# Side-chain swaps in a nanobody against a BadM/Rrf2 family regulator

The surface covered by this nanobody is a patch of helices and loops on a bacterial BadM/Rrf2 family transcriptional regulator, where charged side chains lie among alanines and aromatic rings.

Target sequence: MQLNDFSDYSLRVLVYAAARPDRRCATAEVASAFGISRHHVVKVVHTLQRLGYLETTRGRGGGFQLAHAPEAIRVGDVIRQTEGTLSLVECFDDGSTCPLTPACGLKLALEEAFGAFFATLDRWTLADIIGQPRWIARARLLHPEDDHVHV

Starting nanobody: QVQLVESGGALVQPGGSLRLSCAASGFTSSDSPWRWYRQAPGKEREWVAGINTRSGIISYEDSVEGRFTISRDDARNTVYLQMNSLKPEDTAVYYCTKIEFPSSPGPGKEYWGQGTQVTVSS

Numbering is sequential along each chain and follows no antibody scheme. All structures and changes in binding are predictions, not measurements. Each candidate makes swaps in the running best, initially the starting nanobody.

## 1. P33→L

P33, in CDR1, rests against target E71. With P33→L, the binder is predicted to bind less tightly. No reliable pose emerges, so the cause is uncertain, but the site may favor proline's compact ring.

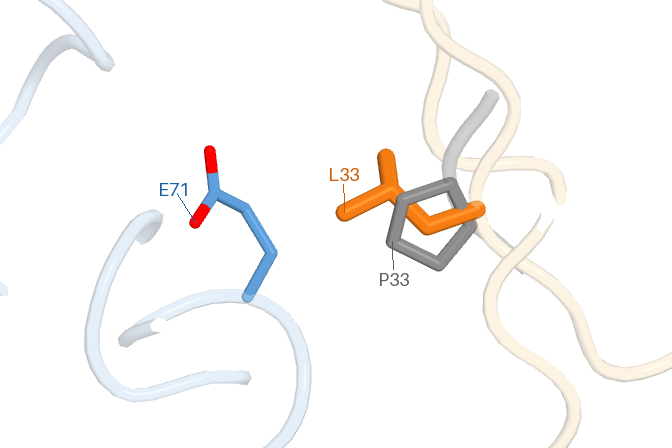
P33→L beside target E71, with the old side chain gray, the new one orange and target residues blue. Dashes in these pictures mark polar contacts in a single prediction; only those that persist from model to model count as bonds in the text.

## 2. P105→S

P105, in CDR3, lies against target D77, R80 and Q81, and its backbone hydrogen-bonds to the last. The predicted outcome is a large loss of binding. The variant cannot be placed with confidence; serine may alter the loop's shape in this setting.

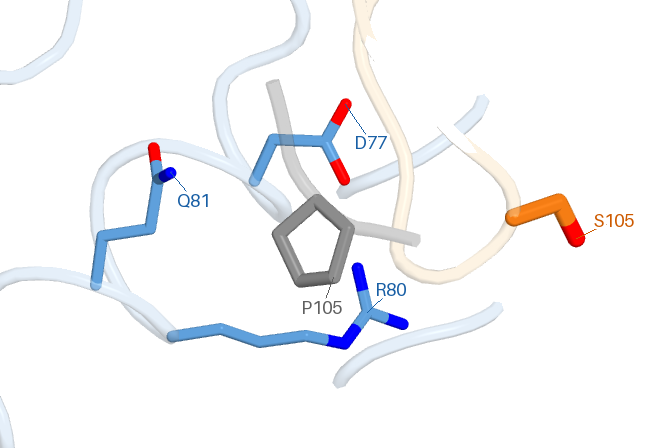
P105→S laid onto the earlier pose, near target D77, R80 and Q81.

## 3. N52→H/F101→M

N52 in CDR2 hydrogen-bonds to target D128, while F101 in CDR3 contacts target A72 and R74. The modelled interface is likely worse than that of the running best. Its geometry is unresolved, and losing either the amide or the phenyl ring could be responsible.

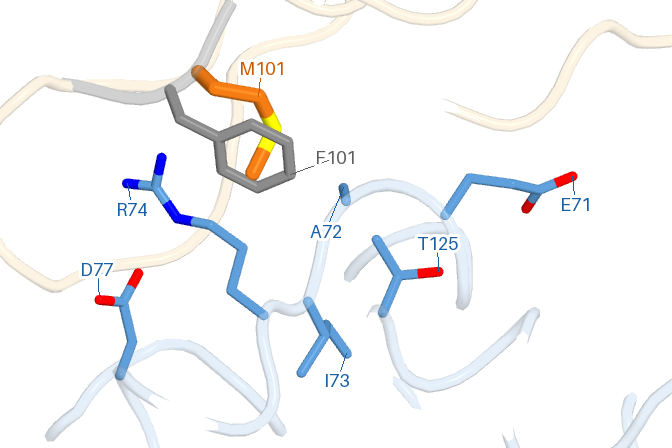
F101→M with surrounding target residues, including A72 and R74.

## 4. R54→L/G106→Y

R54 in CDR2 leans on target R123, and G106 in CDR3 grazes target Y53, D77 and Q81. In this variant, the binder's predicted hold is much weaker. No dependable contacts emerge. Tyrosine may crowd a turn suited to glycine, although neither swap is tested alone.

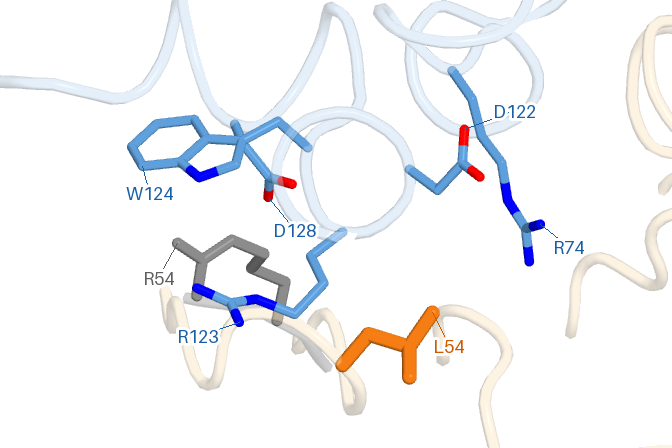
R54→L near target R123, W124 and D128.

## 5. R35→I/G106→R

R35 in CDR1 forms a salt bridge with target E71, whereas G106 only skims the surface. These swaps are predicted to be highly detrimental to binding. The pose is uncertain, but isoleucine cannot pair with a carboxylate, and the new arginine may add crowding.

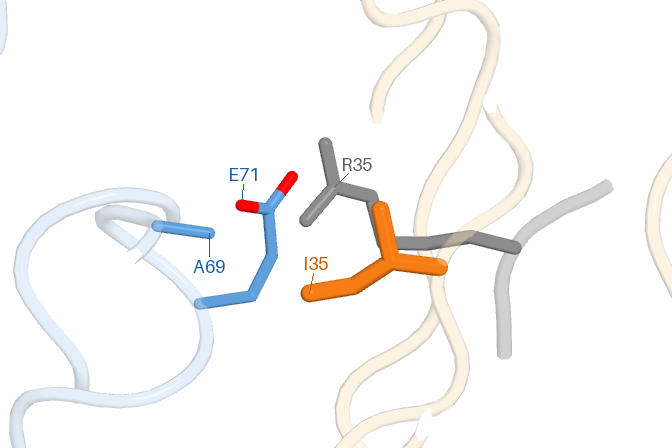
R35→I beside target A69 and E71.

## 6. R35→N/I99→S

R35 pairs with target E71, and I99 in CDR3 covers target E71 and A72. With both swaps, the binder is expected to bind far less tightly. It finds no clear placement, plausibly because short, neutral polar groups replace both a charge and a nonpolar contact.

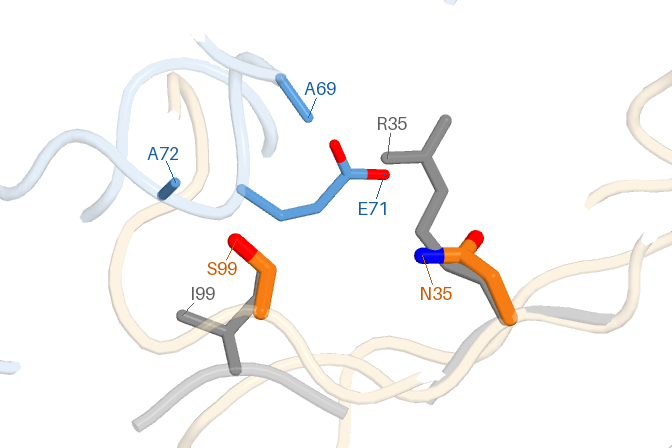
R35→N/I99→S laid onto the earlier pose, near target A69, E71 and A72.

## 7. R54→T/P107→E

R54 touches target R123, while P107 in CDR3 nestles against target G52, Y53 and H68. The computed outcome is a large loss of binding, with no trustworthy pose. Proline often sits well against aromatic rings, and glutamate may substitute poorly, though its effect is not isolated.

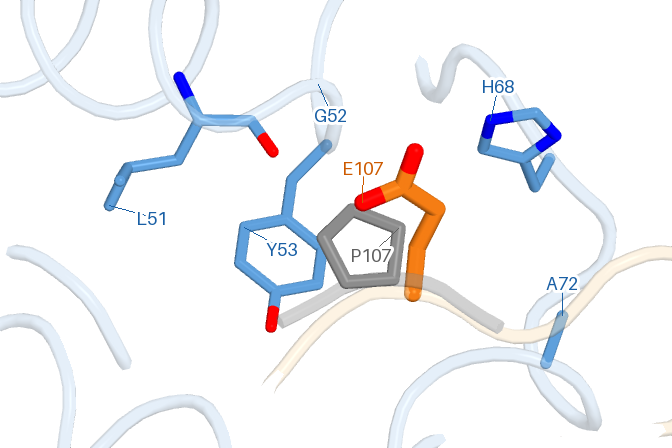
P107→E near target G52, Y53 and H68.

## 8. P33→K/F101→D

P33 meets target E71, and F101 meets target A72 and R74. The predicted interface is much worse than that of the running best. New contacts cannot be assigned. Both charges look complementary to the target, but may not repay the loss of ring packing.

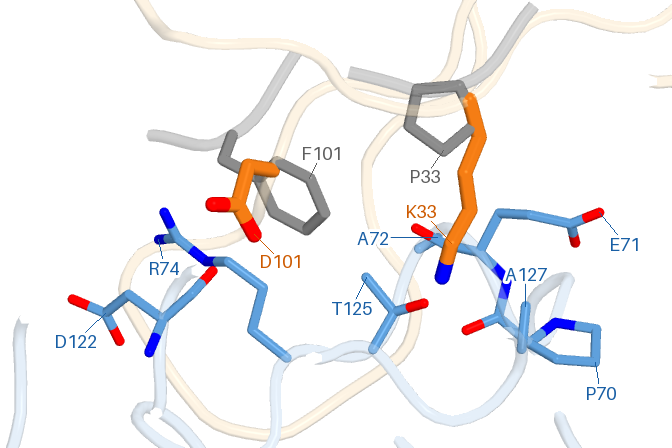
P33→K/F101→D laid onto the earlier pose, near target E71, A72 and R74.

## 9. R35→E

This swap reverses the charge that pairs with target E71. In the variant, the binder's modelled hold is far weaker. Although no pose is reliable, a likely reason is that repulsion between carboxylates replaces the salt bridge.

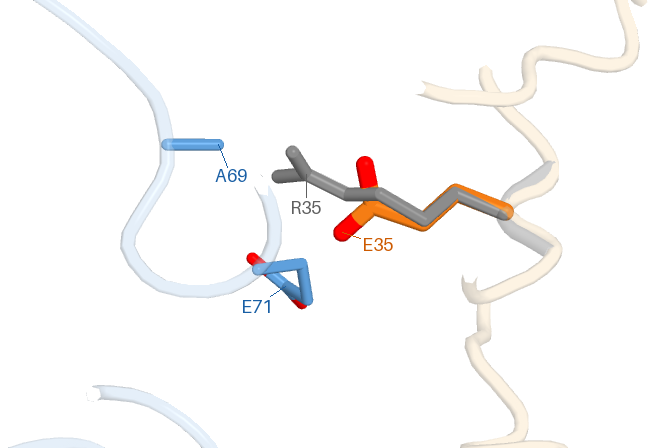
R35→E laid onto the earlier pose, beside target A69 and E71.

## 10. P33→Y/G108→R

P33 contacts target E71, and G108 in CDR3 shares a backbone-to-backbone hydrogen bond with target A72. The pair is predicted to be strongly detrimental to binding. The complex is poorly defined; either bulky replacement could keep the chains apart.

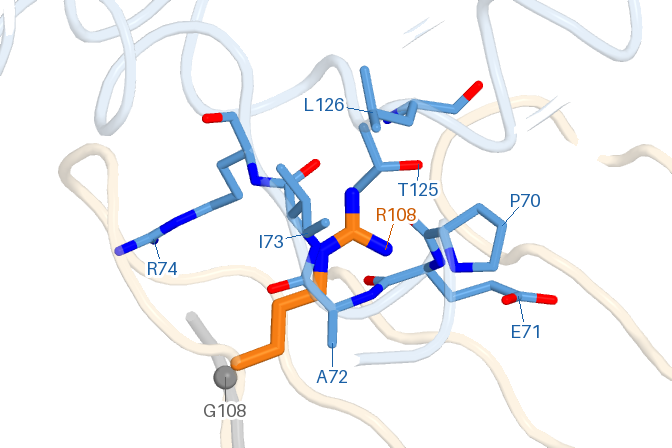
G108→R laid onto the earlier pose, near target E71, A72 and I73.

## 11. I57→S

I57 in CDR2 just brushes target Q132. With I57→S, the binder is predicted to bind about as tightly, and the swap is not kept. Serine makes no lasting target contact, suggesting that this position contributes little in the current pose.

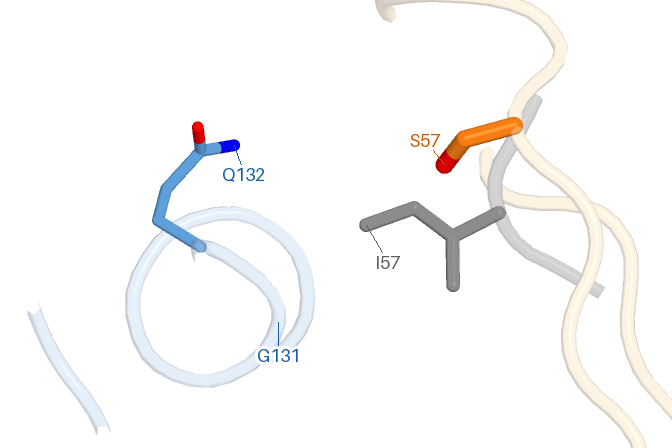
I57→S near target G131 and Q132.

## 12. R54→W/G108→A

R54 lies against target R123, and G108 bonds to the backbone of target A72. The predicted outcome is a loss of binding. Without a credible pose, tryptophan's bulk and alanine's narrower range of backbone angles both remain possible causes.

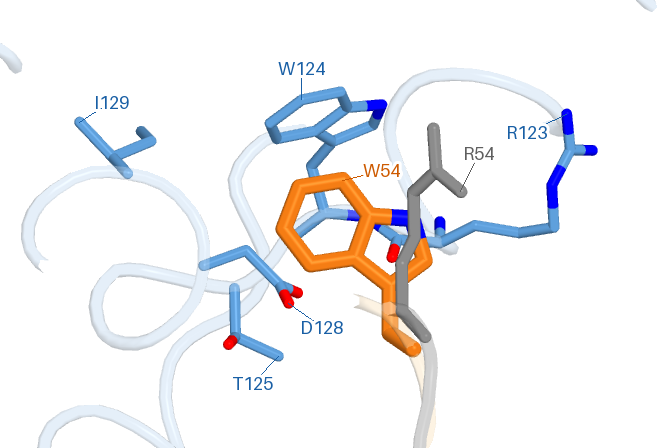
R54→W laid onto the earlier pose, near target R123, W124 and D128.

## 13. R35→P

R35 supplies the salt bridge to target E71. With proline there, the computed interface is far worse than that of the running best. No settled pose results. Proline may distort the backbone, but the missing positive charge is common to every replacement tried here.

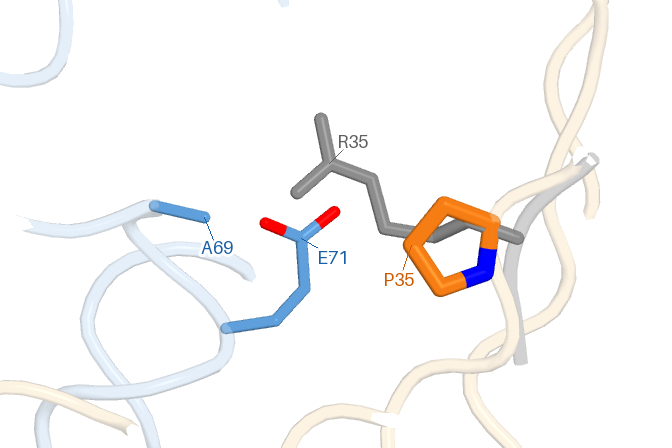
R35→P laid onto the earlier pose, beside target A69 and E71.

## 14. N52→P

N52 touches and hydrogen-bonds to target D128. In this variant, the binder's predicted hold is essentially unchanged, and the running best stands. Proline scarcely reaches that aspartate, but binder T53 gains hydrogen bonds to it and to the backbone of target R123, which probably compensate.

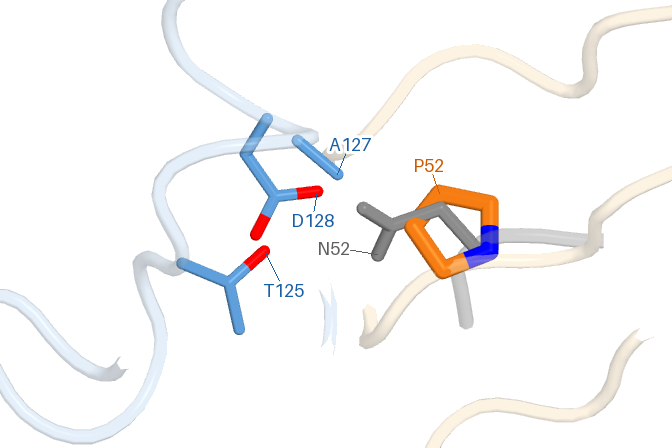
N52→P near target T125, A127 and D128.

## 15. N52→D/G108→E

N52 bonds to target D128, and G108 to target A72. Together, the swaps are predicted to be very detrimental to binding. The contacts are unknown, but added acids could be repelled by target D128 and E71, and losing glycine could strain the loop.

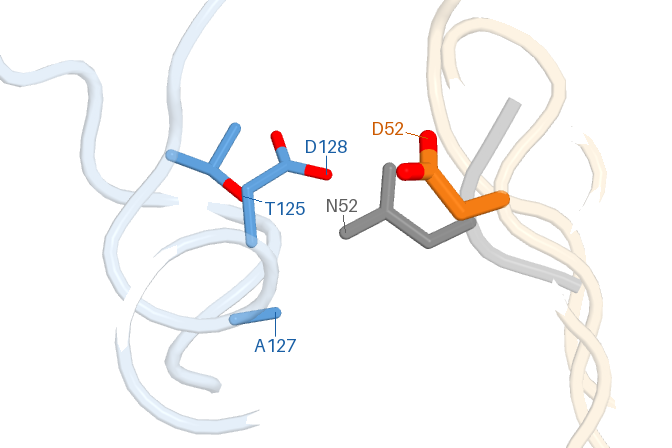
N52→D laid onto the earlier pose, near target T125, A127 and D128.

## 16. R54→I/I99→F

R54 contacts target R123, while I99 contacts target E71 and A72. With these swaps, the binder is predicted to bind more tightly and becomes the running best.

I54 sits against target W124 and D128, hydrogen-bonding to the latter through its backbone. F99 keeps the earlier contacts and also reaches target A69. Relief of repulsion between arginines and broader coverage by the ring may both help, but their shares cannot be separated.

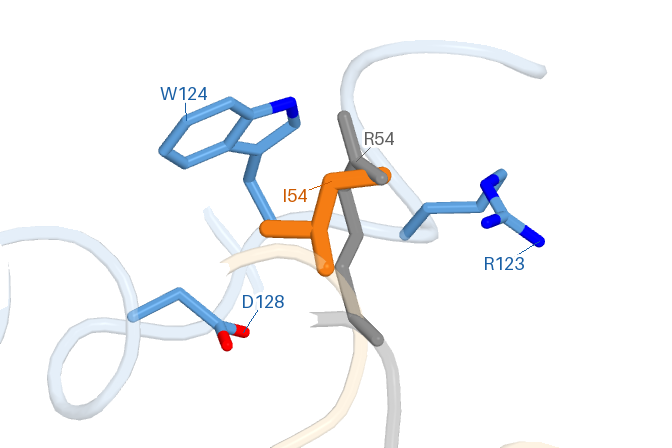
R54→I beside target R123, W124 and D128.

## 17. S55→T/P105→G

In the running best, S55 in CDR2 hydrogen-bonds to target D128 through both backbone and side chain, and P105 contacts target D77, R80 and Q81. The predicted outcome is a gain in binding, and both swaps are carried forward.

The pose shifts. T55 keeps the side-chain bond and fits against target R123, W124 and D128, while G105 only grazes target R74 and D77. Binder N52 gains a hydrogen bond to the backbone of target R123 and contact with target D128. Binder W47 reaches target V151, and binder I54 leaves target W124.

Threonine's extra methyl group may improve packing while glycine lets CDR3 adjust. Since serine at binder position 105 fares badly, glycine could instead be a cost that the CDR2 contacts outweigh.

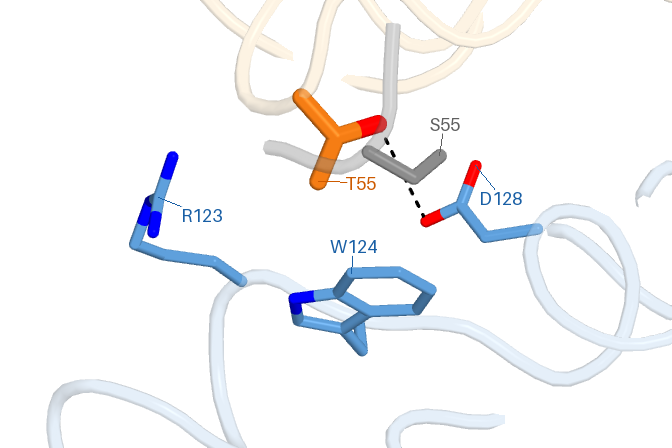
S55→T near target R123, W124 and D128, with the old binder laid onto the new pose.

## 18. I54→A

I54 now touches target R123 and hydrogen-bonds to it through the binder backbone. With alanine, the modelled interface is likely better than that of the running best, and the swap is kept. A54 retains both interactions, while binder W47 loses target V151. These contacts do not explain the gain, but suggest that the larger side chain is unnecessary.

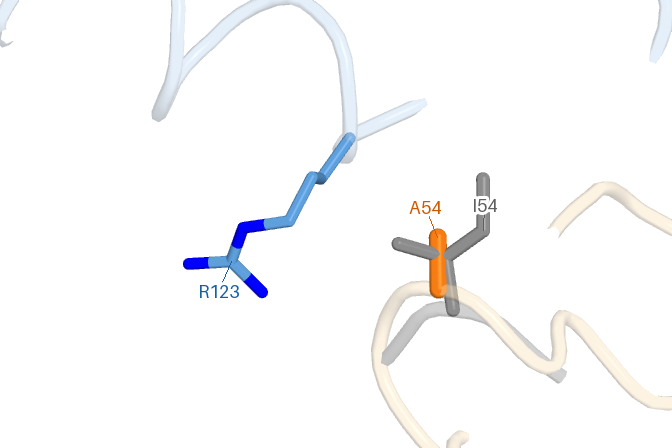
I54→A beside target R123.

## The resulting design and what the target favors

Candidate 18 is the overall best: QVQLVESGGALVQPGGSLRLSCAASGFTSSDSPWRWYRQAPGKEREWVAGINTATGIISYEDSVEGRFTISRDDARNTVYLQMNSLKPEDTAVYYCTKFEFPSSGGPGKEYWGQGTQVTVSS

It carries R54→A/S55→T/I99→F/P105→G and is predicted to bind far better than the starting nanobody, with moderate confidence in the modelled interface.

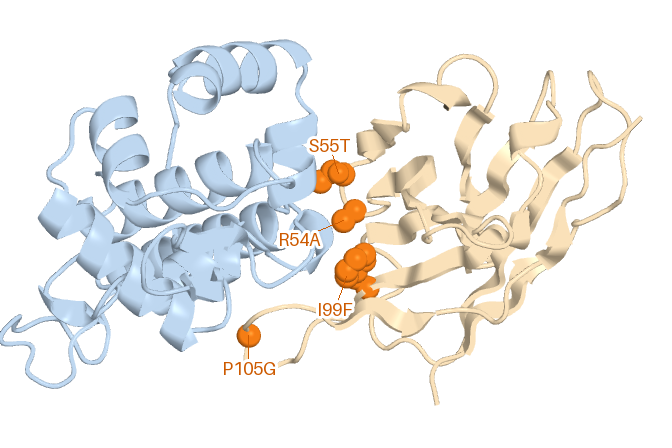
The final complex, with the target pale blue, the binder pale orange and side chains that differ from the start as orange spheres.

Around target E71 and A72, the predictions favor a salt bridge from binder R35, flanked by compact P33 and the aromatic rings of F99 and F101. Binder P107 meets target Y53 and H68, while binder G108 brings the two backbones together. Support for these four CDR3 residues comes only from paired swaps and modelled contacts.

Around target R123, W124 and D128, the predictions favor a small residue at binder position 54 and neutral hydrogen-bonding groups such as N52 and T55, with I57 adding nonpolar contact in the final pose.

They argue against removing the binder's positive charge at 35, enlarging its residue at 33 or its glycines at 106 and 108, and trading its contacting rings for charges. Binder position 105 calls for caution, since serine alone is strongly disfavored and glycine is supported only alongside T55 in a shifted pose.